This site on a Toprim domain-containing protein from a Candidatus Woesearchaeota archaeon poses a mixed chemical problem. Lysines and arginines crowd a helical face, interspersed with tyrosine rings, and a neighbouring loop exposes a proline and bare backbone. An antibody Fv has to cover the nonpolar patches without stranding the charges. The structures and effects described here are a model's predictions, plausible but never measured.

Target: MEIEQLINNYKDFLVIVEGQKDCQCLQHLGFTHILILNKPLFAVVEEVVAQQPQKVVLLTDLDTAGKKLYRYLYKHLTRHGIPVDDTLRHFLFKETPVRQIEGLCSYLGLHKL

Starting Fv: VH: EVQLVQSGAEVKKPGASVKVSCKASGYDFDLYDMYWVRQAPGQGLEWIGEIDTDDGTTNFNEKFKSRATLTVDTSTSTAYLELSSLRSEDTAVYYCARDQDPLYWGQGTLVTVSS VL: DIQMTQSPSSLSASVGDRVTITCKASQNIYRSLAWFQQKPGKAPKGLIYSASFLQSGVPSRFSGSGSGTDFTLTISSLQPEDFATYYCQQLRSTPYTFGQGTKVEIK

The predicted pose of the binder on its target:
Amino acid sequence: MEIEQLINNYKDFLVIVEGQKDCQCLQHLGFTHILILNKPLFAVVEEVVAQQPQKVVLLTDLDTAGKKLYRYLYKHLTRHGIPVDDTLRHFLFKETPVRQIEGLCSYLGLHKL
Amino acid sequence: EVQLVQSGAEVKKPGASVKVSCKASGYDFDLYDMYWVRQAPGQGLEWIGEIDTDDGTTNFNEKFKSRATLTVDTSTSTAYLELSSLRSEDTAVYYCARDQDPLYWGQGTLVTVSS
Amino acid sequence: DIQMTQSPSSLSASVGDRVTITCKASQNIYRSLAWFQQKPGKAPKGLIYSASFLQSGVPSRFSGSGSGTDFTLTISSLQPEDFATYYCQQLRSTPYTFGQGTKVEIK
């Protein structure tokens, strides 16, 4: 599956990102439900649990700090029964050089050349 | 695809120790906890404990806390359960499983404790 | 500890029957519940996660519902390969306890 098709499969789900630049990139890619980590993680978990989404995509950065955020969010969301889909994140880590989510748009532009 | 492949069957005498391995593939090993479950012959499932594959911290069912040790080797993506001071009632199939969402199980390792 | 109570303990049904298995938690576990199938001599196989989400490769005749304390696994049209023991497990808090199991026998 091509990366662009994979992204299109997930753009309508709730996605969690670290910052505003990540959000801007995902908006350009067609993501419509983006939550930024701009408050304590327990409060983010509470907000997501209150929304009762069918599924969440966690797109924290693919570096050491982003993995720790991923582990926290994954554990607490799934312990409330909120499903987390890791397909897109796993693909980015294994199949691309992207490690900062805000860099995904640059990568895709270069890929199209 | 996610796979958890466990070490082979073991026969042990009472008082001995056993160490069961669980090799993971098909996912990022250090992003998900690993836990262990056992099933005595003809019985239900019993949760033993879990290990954080990133920092090695553990959490145990009180029943096993004094005799069970969980470890990981991130370089080989392998988790280990060691159970000491074995008794005949420890005869069971031991399973590793990756934490929920979705859950994946190893094929099981039969440990037989007999004199 | 959170206790998980399954019912029934066993049942007999014919191919094509609708089968319903229930699981009750002793306290709120939200939707943090999984269902497993286990055939004799084999490892448990995941069916449903997060109470209602079908695990990949599982036939669509399996479904799960519920939240809070009361949960249901349904097999809409029982097939011969569905002869097995079914377990629920809560994944809300450690120890991650299991129900005692429900054995489904095909007539």

Binder residues carry H: or L: for the heavy or light chain, and target residues have no prefix. Numbering is sequential along each chain. The baseline is the best design so far, initially this Fv.

## Mutant 1: H:32 and H:52

We change H: tyrosine 32 to phenylalanine and H: aspartate 52 to glutamate. The tyrosine lies against Tyr70 and Tyr74 and hydrogen-bonds to Tyr70 and Asp86, while the aspartate forms salt bridges with Arg71 and Lys75. Set against the baseline, this mutant is predicted to bind far more weakly. It cannot be placed reliably. The missing hydroxyl is a plausible cause, though the substitutions are not separated.

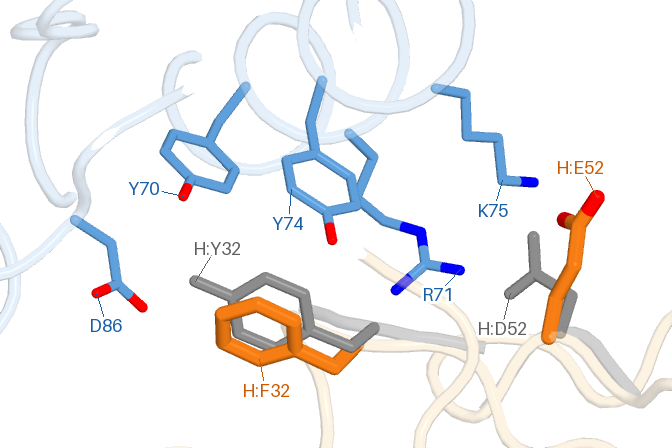
H:Phe32 and H:Glu52 laid onto the baseline pose near Tyr70, Arg71, Lys75 and Asp86, with old side chains gray, new ones orange and target residues blue. In every panel, a dashed line is a polar contact in that particular model; the description keeps to bonds found in a majority of the models.

## Mutant 2: H:27 and H:32

Here we take H: tyrosine 27 to threonine and H: tyrosine 32 to aspartate. The former grazes His90, and the latter engages Tyr70, Tyr74 and Asp86. The pair is likely a large setback. No dependable pose emerges, but replacing a ring with an acid near Asp86 could cost packing and add repulsion.

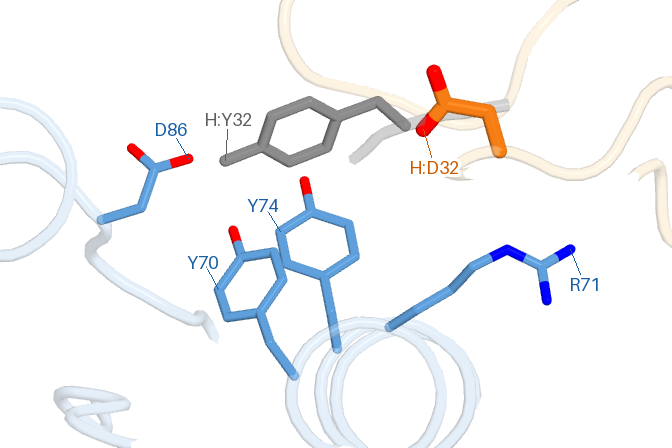
H: tyrosine 32 to aspartate, with Tyr70, Arg71, Tyr74 and Asp86.

## Mutant 3: H:100 and L:53

The substitutions are H: glutamine 100 to leucine and L: phenylalanine 53 to arginine. The glutamine rests on Thr78, the phenylalanine on Gln54 and Pro83. As a variant of the baseline, this is a weaker predicted binder. Its placement is uncertain, so contacts cannot explain the loss.

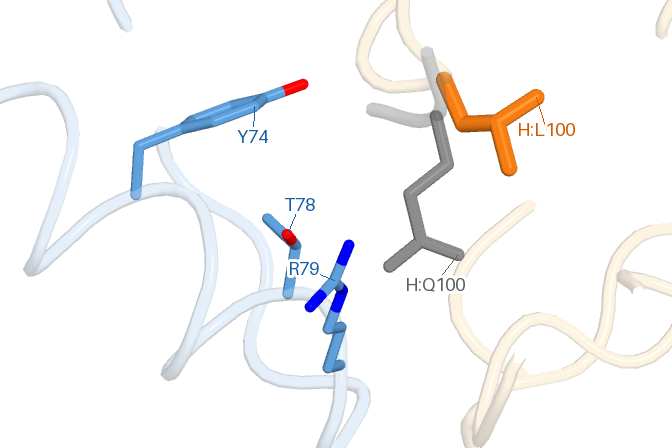
H: glutamine 100 to leucine, overlaid on the baseline pose beside Tyr74, Thr78 and Arg79.

## Mutant 4: H:100 and L:30

Changing H: glutamine 100 to proline and L: tyrosine 30 to glycine replaces residues that touch Thr78 and His80, respectively. The computed verdict is detrimental. Proline meets Tyr74, Lys75 and Arg79, and H:Asp99 gains salt bridges, but glycine makes no lasting contact. Also gone are the H:Asp52 bridge to Lys75 and hydrogen bonds to Arg71 and Thr78. These losses apparently outweigh the gains.

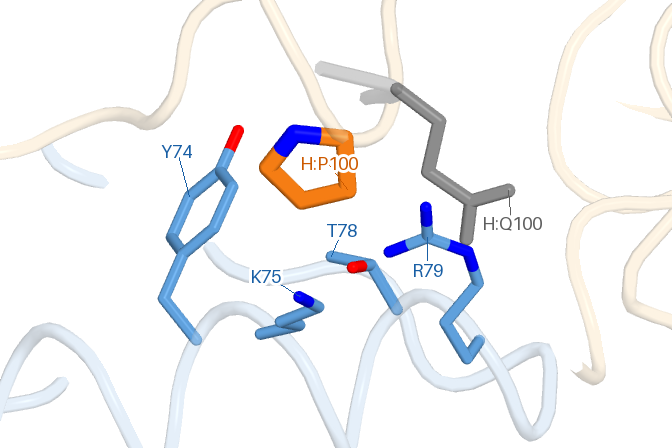
H: glutamine 100 to proline near Tyr74, Lys75, Thr78 and Arg79, with the old binder laid onto the new pose.

## Mutant 5: H:31 and H:32

Next come H: leucine 31 to aspartate and H: tyrosine 32 to asparagine. Together the old side chains cover Lys67, Tyr70 and Tyr74. From what the model says, the change likely diminishes binding greatly. There is no trustworthy pose, but short polar groups probably cannot cover the target's rings as well.

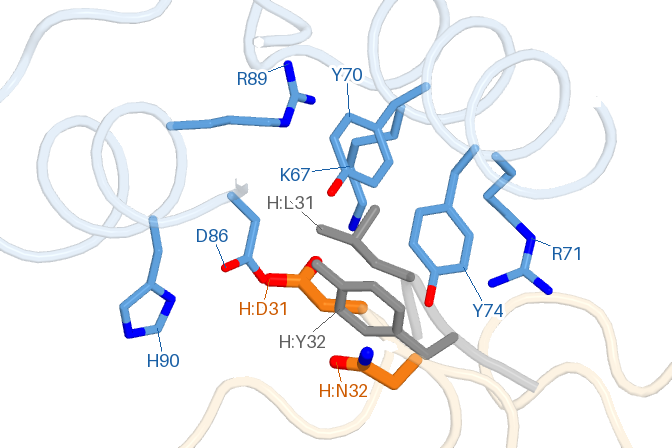
H:Asp31 and H:Asn32 superposed on the baseline pose near Lys67, Tyr70, Tyr74 and Asp86.

## Mutant 6: L:32 and L:91

This mutant takes L: serine 32 to threonine and L: leucine 91 to asparagine. The serine hydrogen-bonds to the Thr78 backbone and sits against Arg79, which the leucine only brushes. For this binder, the pair is predicted to hinder binding severely. The geometry is unresolved, although threonine's extra methyl might crowd a close approach to the backbone.

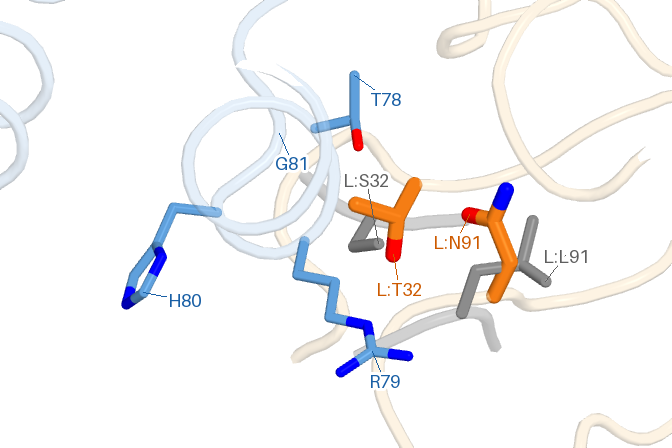
The L:Thr32 and L:Asn91 substitutions beside Thr78, Arg79, His80 and Gly81.

## Mutant 7: H:100 and L:30

We change H: glutamine 100 to asparagine and L: tyrosine 30 to leucine, revisiting the contacts with Thr78 and His80. Set against the baseline, the mutant is an equivalent predicted binder and is not kept. Leucine still lies on His80, while asparagine only skims the helix. Neither the full glutamine nor this aromatic ring seems essential.

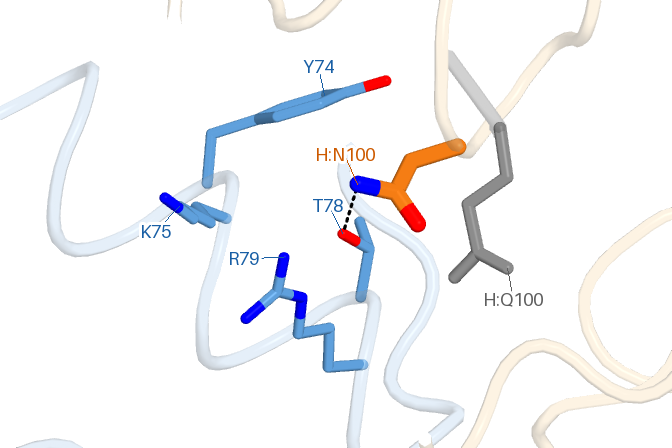
H: glutamine 100 to asparagine, with Tyr74, Lys75, Thr78 and Arg79.

## Mutant 8: H:52 and L:50

The substitutions are H: aspartate 52 to leucine and L: serine 50 to asparagine. The acid pairs with Arg71 and Lys75, and the serine abuts Pro83. This is likely a major setback, and it leaves no reliable pose. Leucine cannot compensate those positive charges, and asparagine may fit poorly against the proline, so either could be responsible.

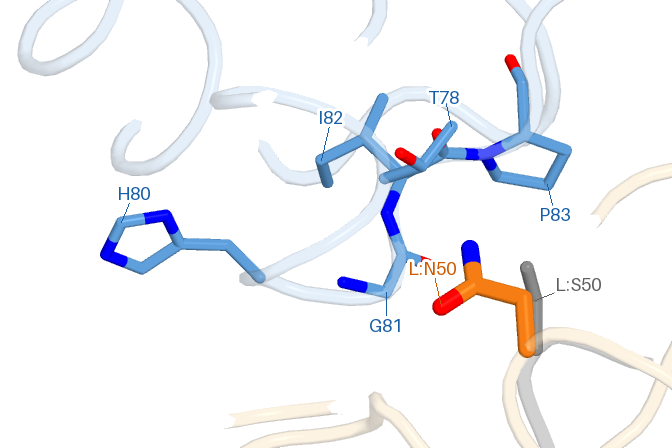
L: serine 50 to asparagine, laid onto the baseline pose near Gly81, Ile82 and Pro83.

## Mutant 9: H:52 and H:55

Both acids grow by a methylene as we take H: aspartate 52 to glutamate and H: aspartate 55 to glutamate. H:Asp52 bridges Arg71 and Lys75, while H:Asp55 has no regular partner. This variant is a stronger predicted binder and becomes the baseline.

H:Glu52 keeps only Lys75, H:Asp54 switches its salt bridge from Lys68 to Arg71, and H:Glu55 just reaches Lys68. The charges may be better shared this way. Since H:Glu52 is acceptable here, suspicion in mutant 1 falls more heavily on the lost hydroxyl.

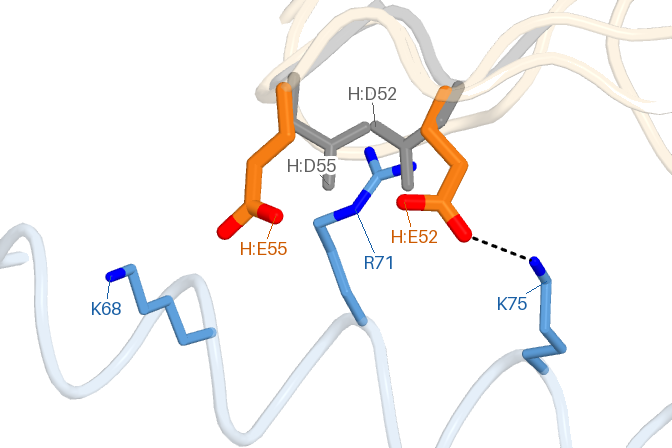
The H:Glu52 and H:Glu55 substitutions with Lys68, Arg71 and Lys75.

## Mutant 10: H:54 and L:50

Now we change H: aspartate 54 to glutamate and L: serine 50 to valine, at the contacts with Arg71 and Pro83. The computed verdict is strongly detrimental, with no settled pose. A longer acid might misalign the salt bridge, or valine, like asparagine before it, might be too bulky beside Pro83.

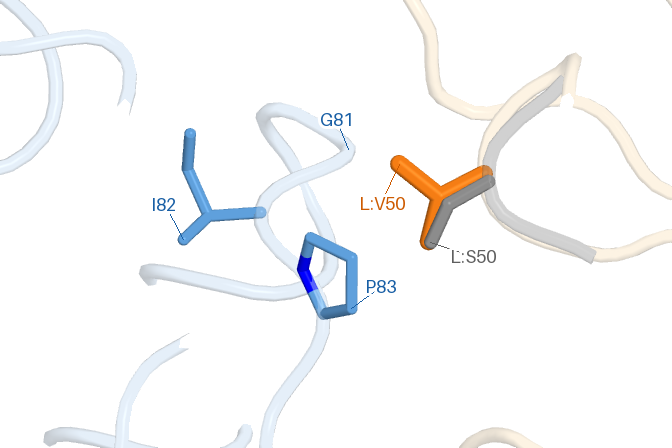
L: serine 50 to valine, overlaid on the baseline pose beside Gly81, Ile82 and Pro83.

## Mutant 11: L:91 and L:96

This pairs L: leucine 91 to tyrosine with L: tyrosine 96 to phenylalanine. The leucine grazes Arg79, and the old tyrosine hydrogen-bonds to it. According to the model, the pair likely enhances binding, and both substitutions join the baseline.

L:Tyr91 settles on Thr78 and L:Phe96 on Arg79, while L:Ser32 gains hydrogen bonds to the backbone of Arg79 and Gly81. Rings can pack well against an arginine side chain, and a snugger fit here plausibly repays the lost hydrogen bond.

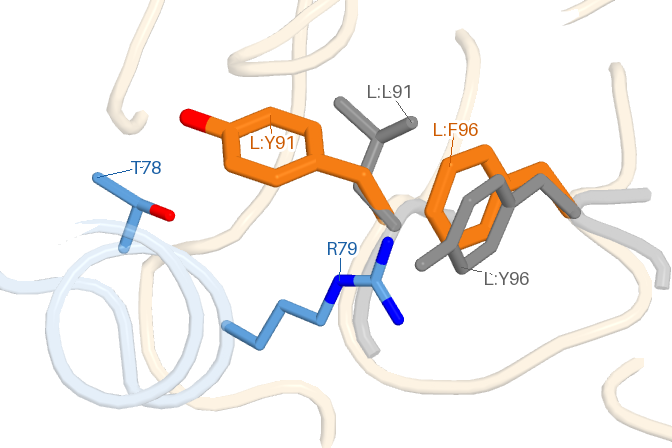
The L:Tyr91 and L:Phe96 substitutions with Thr78 and Arg79.

## Mutant 12: H:99 and L:55

We take H: aspartate 99 to glutamate and L: glutamine 55 to histidine. The aspartate brushes Tyr74, and the glutamine makes no consistent contact. For this binder, the pair is predicted to be neutral, so the baseline stands. H:Glu99 lies against Tyr74 and bridges to Arg79, while the histidine stays unengaged. The cost of desolvating the new salt bridge may cancel its benefit.

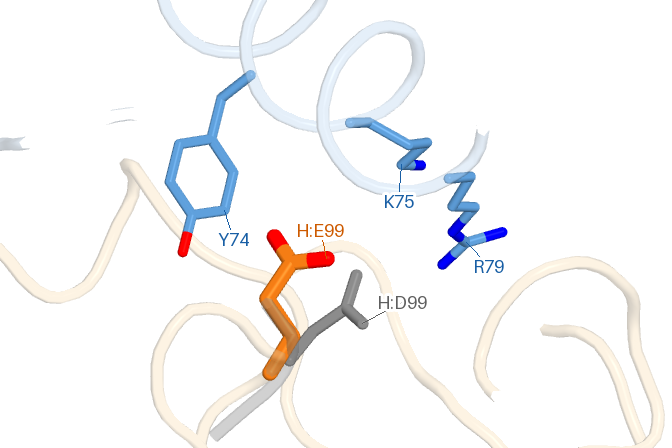
H: aspartate 99 to glutamate, with Tyr74, Lys75 and Arg79.

## Mutant 13: H:99 and L:53

Here H: aspartate 99 to glutamate, beside Tyr74, comes with L: phenylalanine 53 to asparagine, which replaces the ring on Gln54 and Pro83. Against the baseline, this is an equivalent binder in the model and is not retained. H:Glu99 again reaches Tyr74 and Arg79. Asparagine keeps the Pro83 contact, and L:Ser50 gains a hydrogen bond to the target backbone as L:Arg92 loses one. The ring appears dispensable in this setting.

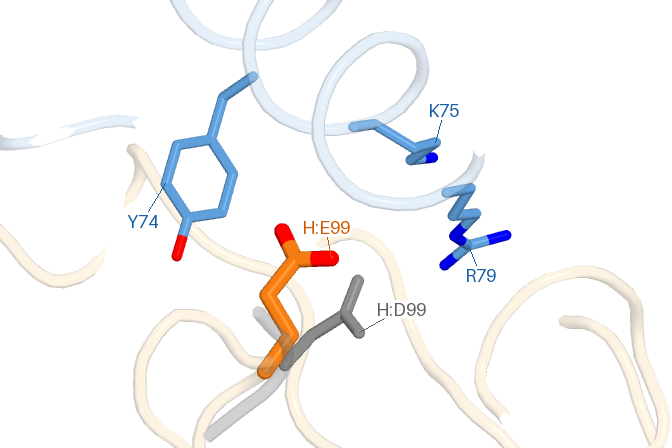
The H:Glu99 substitution beside Tyr74, Lys75 and Arg79.

## Mutant 14: H:32 and L:32

The substitutions are H: tyrosine 32 to arginine and L: serine 32 to isoleucine. The tyrosine engages Tyr70, Tyr74 and Asp86, and the serine bonds to the backbone of Thr78, Arg79 and Gly81. This is likely a severe setback. No pose is convincing, but isoleucine has no hydroxyl for that backbone, and arginine probably cannot reproduce the tyrosine's fit.

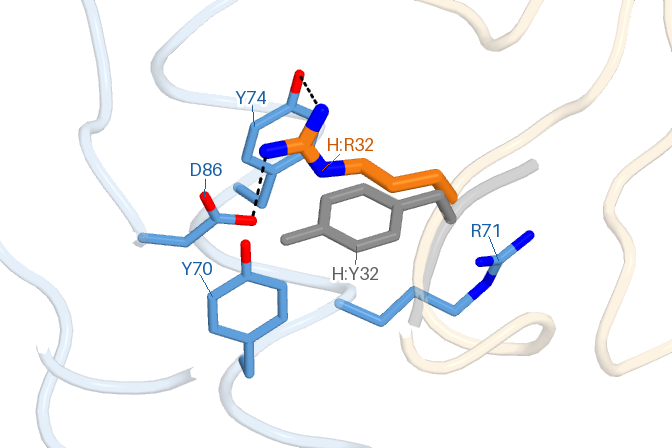
H: tyrosine 32 to arginine, with Tyr70, Arg71, Tyr74 and Asp86.

## Mutant 15: H:98 and L:91

We change H: arginine 98 to glutamate and L: tyrosine 91 to valine. The arginine lightly touches Tyr74 and Asp86, and the tyrosine rests on Thr78. This variant is expected to bind far more weakly than the baseline. Glutamate finds no stable partner, and valine merely grazes Arg79. Lost packing on Thr78 and a charge reversal near Asp86 could each contribute.

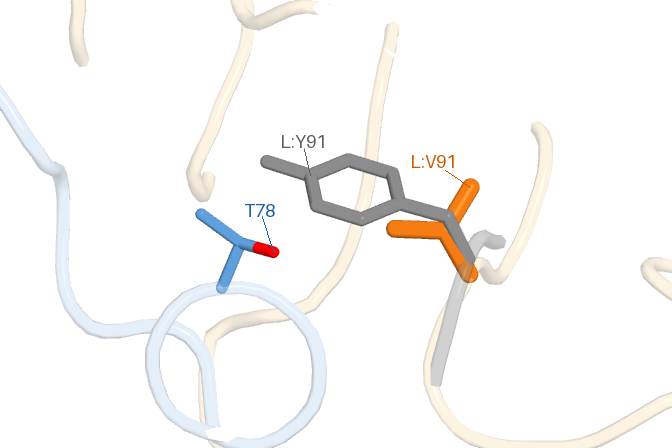
L: tyrosine 91 to valine, with Thr78.

## Mutant 16: H:99 and H:102

This combines H: aspartate 99 to glutamate with H: proline 102 to tryptophan. The aspartate skims Tyr74, and the proline has no persistent contact. The computed verdict is beneficial, and both substitutions are carried forward.

H:Trp102 covers Thr78, and H:Glu99 lies on Tyr74. H:Gln100 gains a hydrogen bond to Asp86, L:Tyr49 meets Pro83 and L:Tyr91 meets Arg79, although some light-chain contacts with Thr78, His80 and Gly81 lapse. Added aromatic packing may explain the gain, since earlier H:Glu99 mutants are neutral, but the tryptophan is not tested alone.

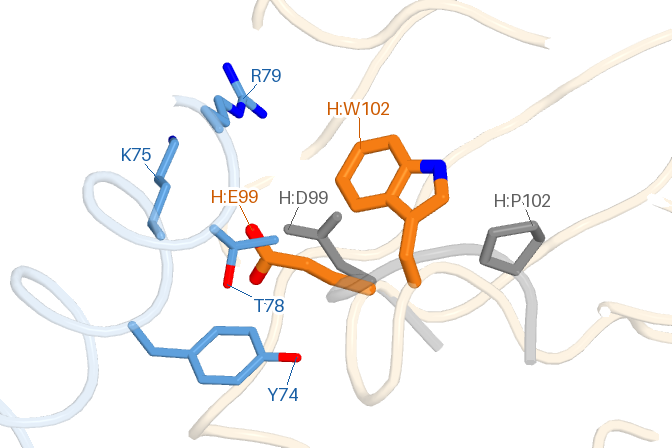
The H:Glu99 and H:Trp102 substitutions with Tyr74, Lys75, Thr78 and Arg79.

## Mutant 17: H:52 and H:99

We take H: glutamate 52 to aspartate and H: glutamate 99 to tyrosine. The former pairs with Lys75, and the latter rests on Tyr74. From what the model says, this likely diminishes binding sharply. The tyrosine contacts Tyr74 and Lys75 and hydrogen-bonds to Thr78, but Arg79 loses its bonds to H:Asp33 and H:Tyr35. H:Asp52 turns to Arg71, and H:Asp54 returns to Lys68. The disturbed polar network probably costs more than the ring contributes.

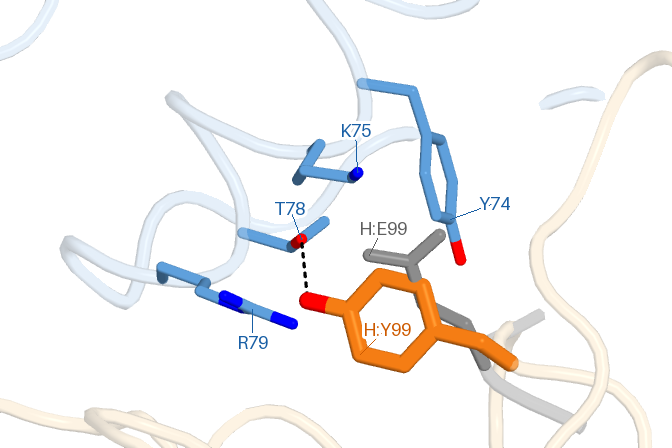
H: glutamate 99 to tyrosine, with Tyr74, Lys75, Thr78 and Arg79.

## The resulting design

The best design is mutant 16, which inherits the substitutions of mutants 9 and 11 and is predicted to bind far better than the starting Fv.

Its sequence: VH: EVQLVQSGAEVKKPGASVKVSCKASGYDFDLYDMYWVRQAPGQGLEWIGEIETDEGTTNFNEKFKSRATLTVDTSTSTAYLELSSLRSEDTAVYYCAREQDWLYWGQGTLVTVSS VL: DIQMTQSPSSLSASVGDRVTITCKASQNIYRSLAWFQQKPGKAPKGLIYSASFLQSGVPSRFSGSGSGTDFTLTISSLQPEDFATYYCQQYRSTPFTFGQGTKVEIK

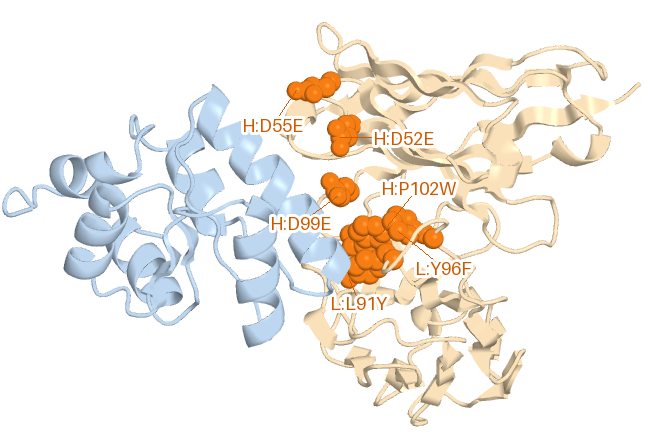
The whole final complex, with the target pale blue, the binder pale orange and side chains that differ from the start as orange spheres.

## What this target wants

The predictions favor acids spread along the basic helix. H:Glu55 meets Lys68, H:Asp54 meets Arg71, H:Glu52 meets Lys75 and H:Glu50 meets Arg79, with H:Asp33 shared among the last three. Placement seems to matter, because an extra salt bridge does not automatically help.

They also favor rings at L:91, L:96 and H:102 around Thr78 and Arg79, and tyrosine at H:32 for Tyr70, Tyr74 and Asp86, with leucine beside it at H:31. Small serines suit L:32, against the target backbone, and L:50, against Pro83. There is some latitude at L:30, L:53 and H:100, though only for certain replacements.

The model argues against replacing H:Tyr32, enlarging either serine, removing the charge at H:52 or displacing the acids around Arg79. Because every substitution comes in a pair, these preferences are inferences, firmest where a position gives the same outcome with different partners.